Student: The target is an SCP2 sterol-binding domain-containing protein from Sporolactobacillaceae. The site is rich in carboxylates, which are costly to strip of water. How can a nanobody grip it?

Target sequence: MLRERSEHFIDALSQKPSLTPLYKNRRFTVEIQDGYERVWIELADGKCRLLDTEPLEVDITVSGDAQMIETLMDGRERMLLMDEEGRLEVDGTLRNLLALESLFVLTGDEADSWHHRA

Starting nanobody: QVQLQESGGGLVQAGGSLRLSCAASGNISTFRYMGWYRQAPGKERELVASISRFGRTIYADSVKGRFTISRDNAKNTVYLQMNSLKPEDTAVYYCAATNIRIYGGERYSPEYYTYWGQGTQVTVSS

Co-folded model of the target and the binder:
């Protein structure tokens, strides 16, 4: 589930090159865990990919239960608000956290249509 | 209003093990961080280990590989398992908790912890 959602996020991001300025001039690695799985996503040089092995260092950590991680990665709520409310735990520099939050929100808008069906 | 009660301290020989417990009067799952700090005579209070609400742990370099922090939400208790104890581990150990959100790693500074236990003495003899 977490790996599949991460692949969906990466695919959605690849289809929106207008978001590349949020990460093109730097490199950062994100660790996400939901209590069942851990994944590592690298954003570097205008590219986003899943890592196959645990990296030596991570710049951002995100932890939460599976439903909260799903809500986050679908872009339905803002990451730092979820953290403030205690539904997630995030750590990293504020600049990196704001960039990641924007990527989740902005890749999720086109996916929201499936949540509006009656 | 939150009270933290440490137990499990005592005298132990070098190379021995000890397990500290911290029972909380409130629900420990509501704190962002809980942890253990220690203070030896004439020294500043220092982080030993911290555990977040979602189980992410951090350890001081001097205890990595020897100490393990854990929690049991059903018993409302945080534990510190201390193995391979050394005389330099001799200190008063304090349980601490906070809801303060801090980004960028400064969350481990004792000034950001709101609630403190009274401490339990750990003495490691050679």
């Amino acid at each position: 589930m977490l790996r599949e959602r991460s692949e969906h996020f990466i695919d959605a991001l690849s289809q929106k090159p207008s978001l590349t300025p949020l990460y093109k001039n730097r490199r950062f690695t994100v660790e996400i865990q939901d209590g069942y799985e851990r994944v590592w996503i690298e954003l570097a040089d205008g590219k986003c990919r899943l890592l196959d092995t645990e990296p030596l260092e991570v710049d951002i950590t995100v932890s939460g239960d599976a439903q909260m991680i799903e809500t986050l990665m679908d872009g339905r709520e803002r990451m730092l608000l979820m953290d403030e409310e205690g539904r997630l735990e995030v750590d990293g520099t504020l600049r990196n956290l704001l960039a990641l939050e924007s990527l989740f929100v902005l890749t999720g808008d086109e996916a929201d249509s499936w949540h509006h069906r009656a | 209003q939150v009270q933290l009660q440490e137990s499990g301290g005592g005298l132990v020989q070098a190379g021995g093990s000890l397990r500290l417990s911290c029972a909380a009067s409130g629900n420990i799952s509501t704190f962002r961080y809980m942890g253990w700090y220690r203070q030896a005579p004439g020294k500043e209070r220092e982080l030993v280990a911290s555990i977040s609400r979602f189980g992410r742990t951090i350890y001081a370099d001097s205890v990595k590989g020897r100490f393990t922090i854990s929690r049991d939400n059903a018993k409302n208790t945080v534990y510190l398992q201390m193995n391979s104890l050394k005389p330099e581990d001799t200190a008063v150990y304090y349980c601490a908790a906070t809801n303060i959100r801090i980004y960028g790693g400064e969350r481990y500074s004792p000034e950001y912890y709101t609630y403190w236990g009274q401490g339990t003495q750990v003495t490691v003899s050679s």

Tutor: It has to compensate for that lost water. Every structure and binding effect here is computed, not measured. Numbering is sequential along each chain, without an antibody scheme. Substitutions are in the nanobody, and each design is compared with the parent sequence, the best so far.

Student: Arg32 in CDR1 pairs with target Asp83 and bonds to the Asp83 and Glu84 backbone. In CDR2, Ser52 hydrogen-bonds to target Glu89, and Phe54 covers target Ser63, Gly64 and Arg87 to Glu89. Is R32Y/S52A/F54Y a weaker or stronger partner?

Tutor: Far weaker, the prediction says, with no reliable bound structure. Losing the positive charge may matter, but the three effects cannot be separated.

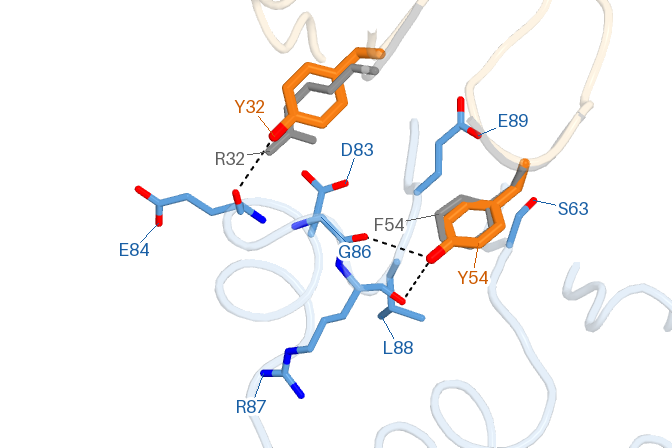
F54Y and R32Y near target Ser63, Asp83 and Glu89, with old side chains gray, new ones orange and target residues blue. The close-ups each come from a single predicted structure, whose polar contacts are dashed; the text counts only contacts that most of the models share.

Student: Arg56 forms a salt bridge with target Glu31, touches Thr61 and hydrogen-bonds to Ser63. Is R56S likely to harm binding?

Tutor: Yes, severe harm is predicted, and the placement becomes uncertain. Serine is uncharged and probably too short to reach that carboxylate.

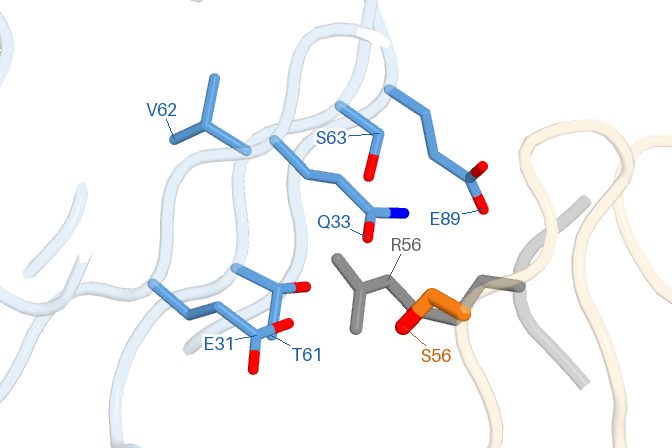
R56S near target Glu31, Thr61 and Ser63.

Student: Ser52 and CDR3's Arg107 both engage target Glu89, while Tyr103 lies against target Leu80, Val90 and Leu97 and hydrogen-bonds to Asp83. Is S52N/Y103E/R107N a better binder than the parent sequence?

Tutor: Yes, it is predicted to be better, and all three substitutions carry forward. Asn52 hydrogen-bonds to target Ser63 and touches Glu89. Glu103 grazes target Gly92 to Leu94, and Asn107 brushes target Asp91. Nanobody Arg32 and Arg56 each lose a hydrogen bond, but Arg32 gains a salt bridge to target Glu89, which nanobody Tyr33 now also touches. This rearrangement may explain the gain.

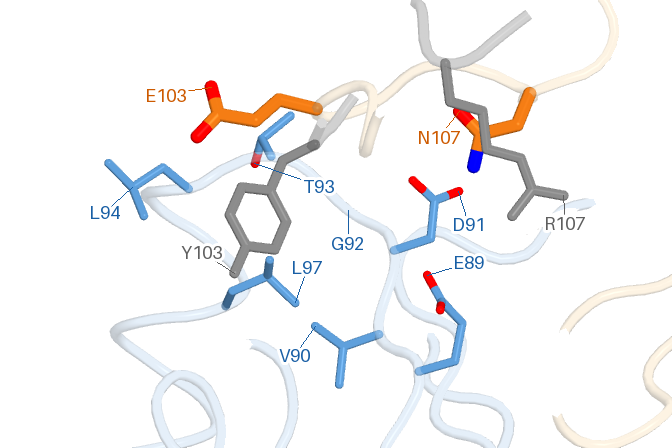
Y103E and R107N near target Glu89 to Leu94.

Student: So if I introduce F54N, removing the ring over target Ser63, Gly64 and Arg87 to Glu89, does binding go down?

Tutor: Yes, predicted binding drops sharply, and no convincing complex emerges. A small amide probably cannot cover the patch as a flat hydrophobic ring does.

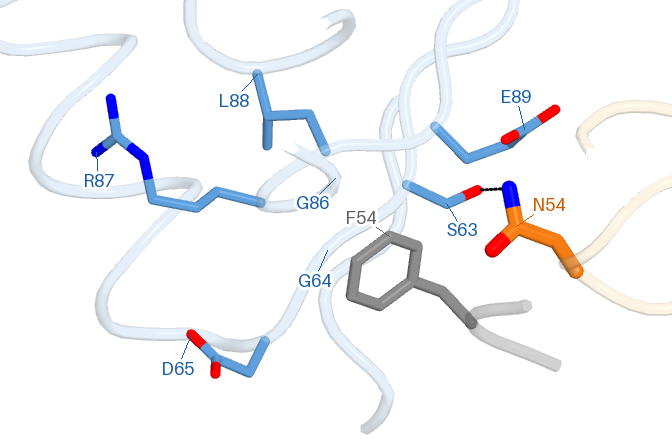
F54N near target Ser63, Gly64 and Arg87 to Glu89.

Student: Phe54 covers that patch, while Gly55 and Asn107 only skim target Gln33 and Asp91, respectively. Is F54I/G55K/N107E a weaker or stronger partner?

Tutor: Much weaker, as modelled, with no dependable placement. Losing the ring could suffice, though another carboxylate near target Asp91 may also hurt.

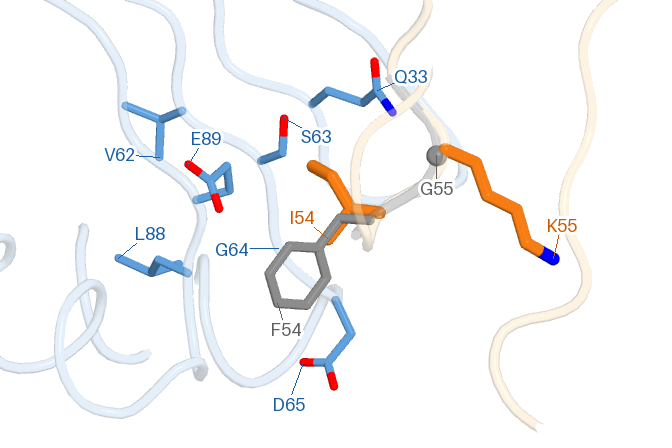
F54I and G55K, overlaid on the parent's pose, near target Gln33, Ser63 and Glu89.

Student: Ile102 in CDR3 hardly reaches target Asp91. Is I102F likely to be harmful?

Tutor: No, it is predicted to help, and it joins the parent sequence. Phe102 rests against target Asp91 and makes a main-chain hydrogen bond with the backbone of target Gly92. The ring may position the loop for that bond.

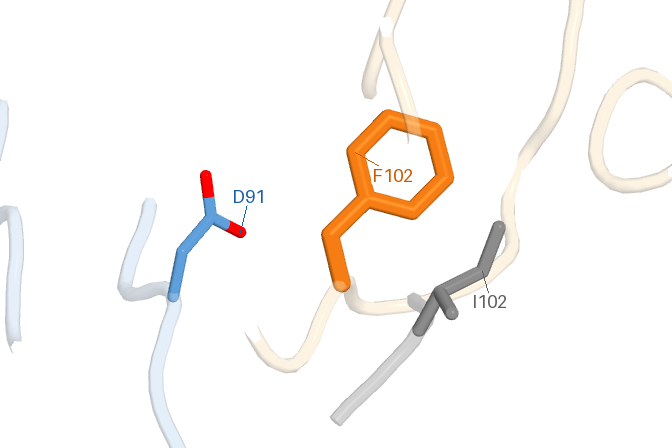
I102F beside target Asp91.

Student: Glu103 now sits against target Gly92 and Thr93. Does E103I make a better binder?

Tutor: No, a far poorer one is predicted. Ile103 keeps only target Thr93. A branched hydrophobic side chain may fit this loop badly.

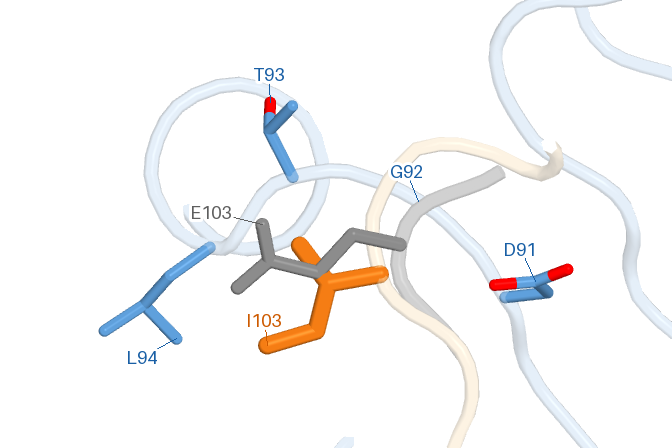
E103I near target Asp91 to Leu94.

Student: Arg53 now bridges target Asp83 and Glu89, bonds to the Asp83 and Leu88 backbone, and touches Gly86. With R53N, does binding go down?

Tutor: Yes, computed binding falls steeply, leaving no trustworthy pose. Asparagine presumably lacks the charge and reach to hold two carboxylates.

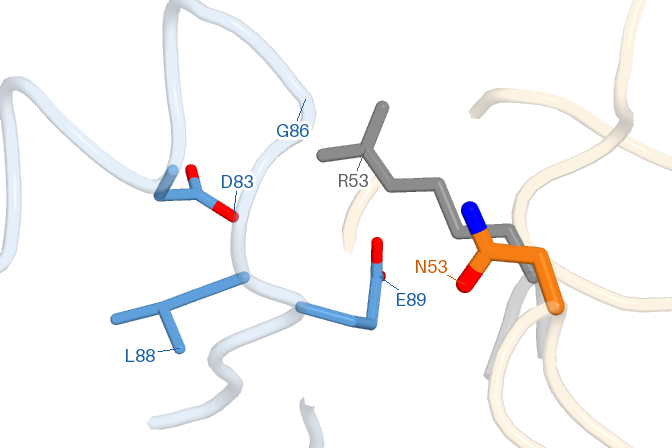
R53N near target Asp83, Gly86, Leu88 and Glu89.

Student: Arg32 also pairs with target Asp83 and Glu89. Is R32N a weaker or stronger partner?

Tutor: Far weaker, by prediction, and its position is unresolved. This acidic pair seems to need both arginines.

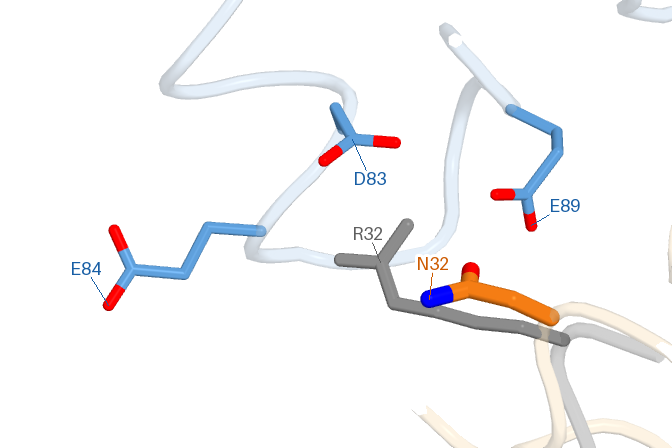
R32N, overlaid on the parent's pose, near target Asp83, Glu84 and Glu89.

Student: Tyr33 touches target Glu89 and hydrogen-bonds to Asp91, while Phe102 and Glu103 line target Asp91 to Thr93. Is Y33F/F102Y/E103D likely to be harmful?

Tutor: Yes, it is expected to be very harmful. Phe33 retains only target Glu89, Tyr102 has no lasting contact, and Asp103 bonds to target Leu94's backbone. Together, these conservative substitutions may shift CDR3 away from target Gly92.

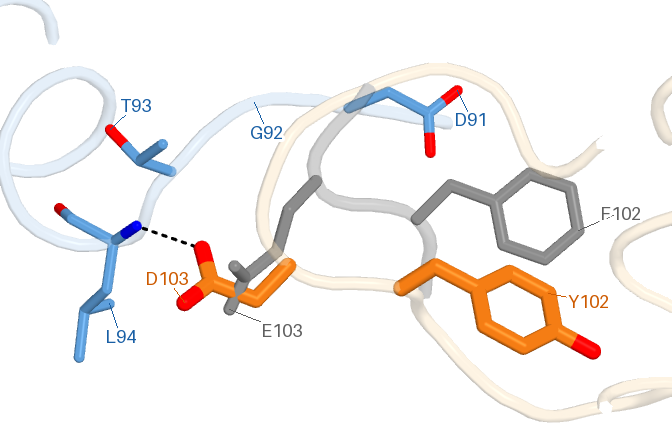
E103D and F102Y near target Asp91 to Leu94.

Student: Returning to Glu103, against target Gly92 and Thr93, is E103M better than the parent sequence?

Tutor: No, it is modelled as a poorer binder. Met103 only grazes target Asp91, Gly92 and Leu94. As with isoleucine, hydrophobic bulk seems a poor replacement for glutamate, although no salt bridge explains the preference.

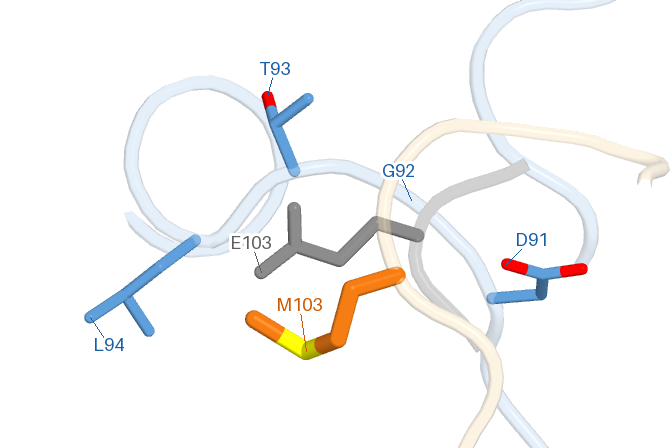
E103M near target Asp91 to Leu94.

Student: Gly55 just brushes target Gln33. If I introduce G55P, does binding go down?

Tutor: Yes, it is predicted to drop. Pro55 gains a backbone hydrogen bond to target Gln33, but Arg53 loses target Gly86 and the Asp83 backbone, and Tyr33's packing moves from target Glu89 to Asp91. Proline's rigidity may distort CDR2.

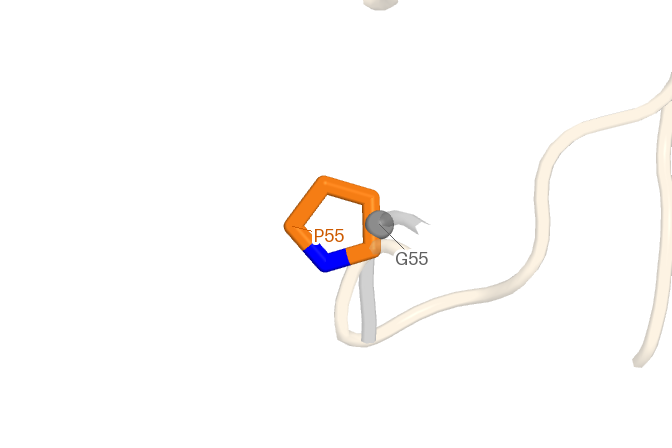
G55P, with no target residue close enough to draw.

Student: Asn52 contacts target Ser63 and Glu89, Arg53 bridges target Asp83 and Glu89, and Arg56 pairs with target Glu31. Is N52T/R53Q/R56K weaker or stronger?

Tutor: Much weaker in the prediction, without a credible bound arrangement. Losing Arg53 is a plausible cause, so lysine at 56 cannot be judged separately.

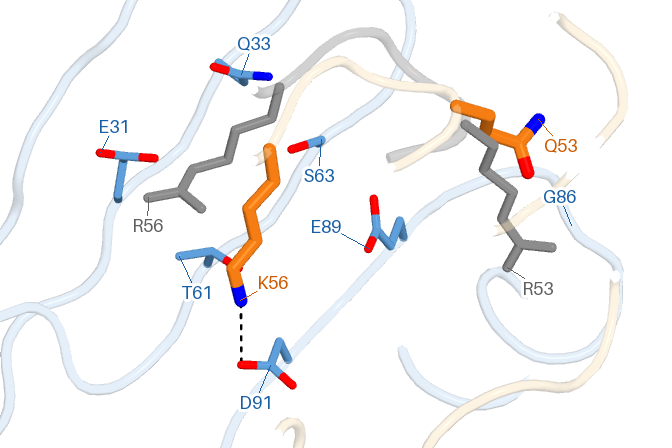
R56K and R53Q near target Glu31, Thr61 and Glu89.

Student: R53H/R56S/E103N replaces those same salt-bridging arginines and the glutamate beside target Gly92 and Thr93. Is it likely to harm binding?

Tutor: Yes, a large loss is expected, and no clear pose remains. That fits the earlier single replacements of either arginine.

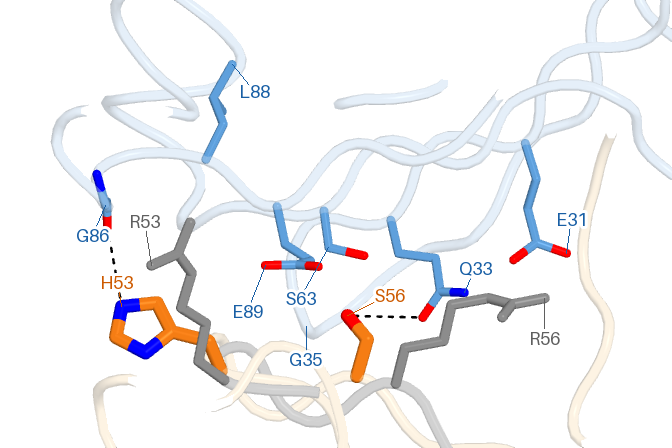
R56S and R53H near target Glu31, Ser63 and Glu89.

Student: Arg32 and Arg53 share target Asp83 and Glu89, and Phe102 meets target Asp91 and Gly92. Is R32A/R53F/F102G a better binder?

Tutor: No, it is computed to be far poorer and cannot be placed reliably. The acidic pair probably goes uncompensated, and glycine may loosen CDR3.

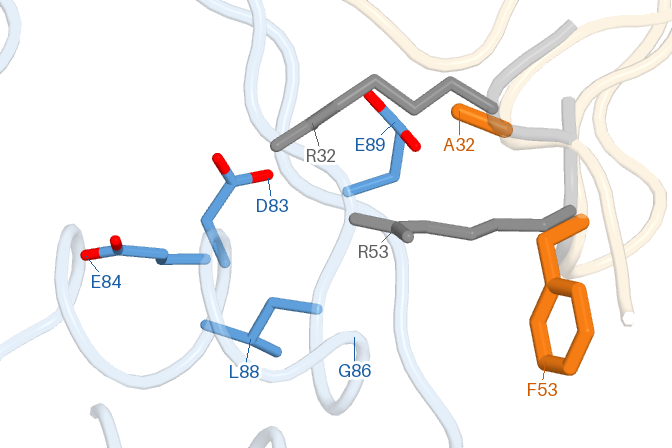
R53F and R32A, overlaid on the parent's pose, near target Asp83, Glu84 and Glu89.

Student: Tyr33 leans on target Glu89 and hydrogen-bonds to Asp91. With Y33H, does binding go down?

Tutor: No, predicted binding goes up, and this becomes the parent sequence. His33 only skims target Glu89, and Arg53 loses its contact with target Gly86. The contacts do not explain the gain.

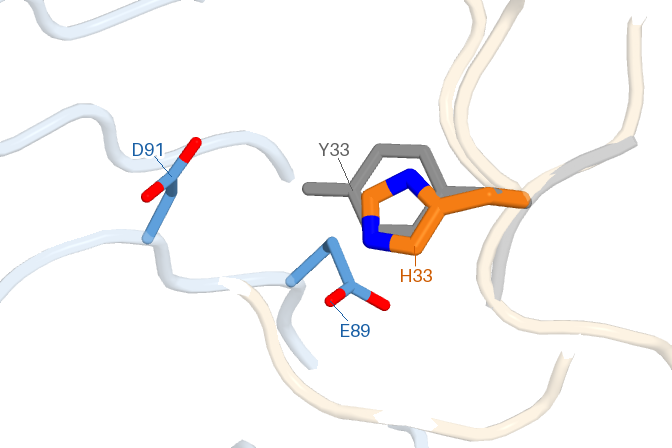
Y33H near target Glu89 and Asp91.

Student: Arg53 holds the acidic pair, Phe54 covers the patch around target Gly64, and Gly55 grazes target Gln33. Is R53K/F54Y/G55D a weaker or stronger partner?

Tutor: Far weaker, as predicted, with an uncertain pose. Lysine may miss arginine's hydrogen bonds, tyrosine's hydroxyl may not fit, or the acidic surface may repel aspartate.

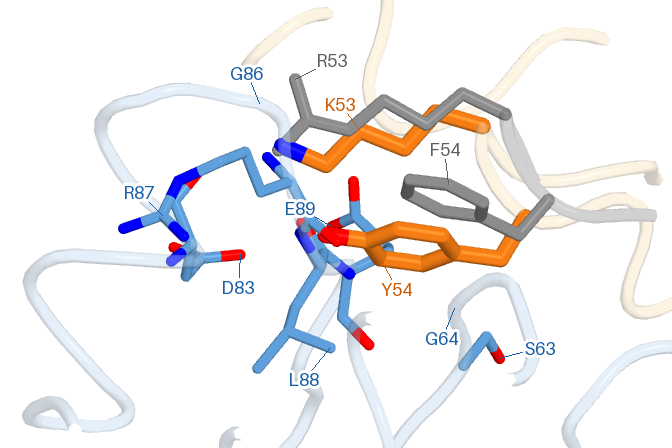
F54Y and R53K, overlaid on the parent's pose, near target Ser63, Asp83 and Glu89.

Student: Which design is best overall?

Tutor: Y33H/S52N/I102F/Y103E/R107N, which has a confidently modelled interface and is predicted to bind far better than the start.

Its sequence: QVQLQESGGGLVQAGGSLRLSCAASGNISTFRHMGWYRQAPGKERELVASINRFGRTIYADSVKGRFTISRDNAKNTVYLQMNSLKPEDTAVYYCAATNIRFEGGENYSPEYYTYWGQGTQVTVSS

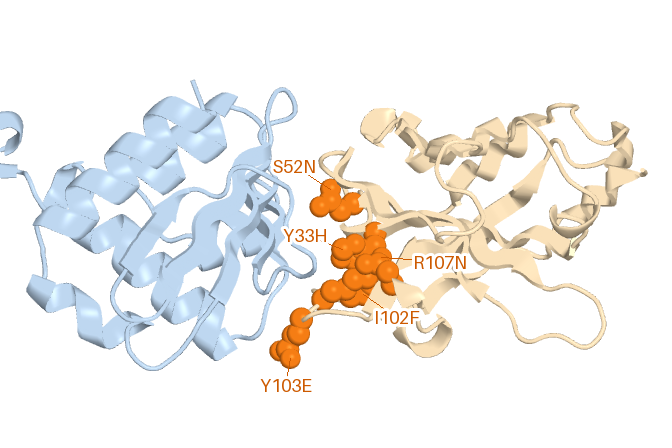
The final complex, with the target pale blue, the nanobody pale orange and side chains that differ from the start as orange spheres.

Student: So what does this target want from a binder?

Tutor: The predictions favor long, positive side chains in specific places: Arg32 and Arg53 at target Asp83 and Glu89, and Arg56 at target Glu31. Beside them, they favor Phe54's flat ring over target Ser63, Gly64 and Arg87 to Glu89. In CDR3, they favor phenylalanine at 102, bonded through its backbone to target Gly92, and glutamate over isoleucine or methionine at 103. Nanobody His33 is preferred to tyrosine for unclear reasons, Asn52 and Asn107 are supported only within a group, and Arg101 contacts target Gly92 and Leu97 but is never varied.

They argue against replacing Arg32, Arg53, Arg56 or Phe54 with small polar residues, and against proline at 55.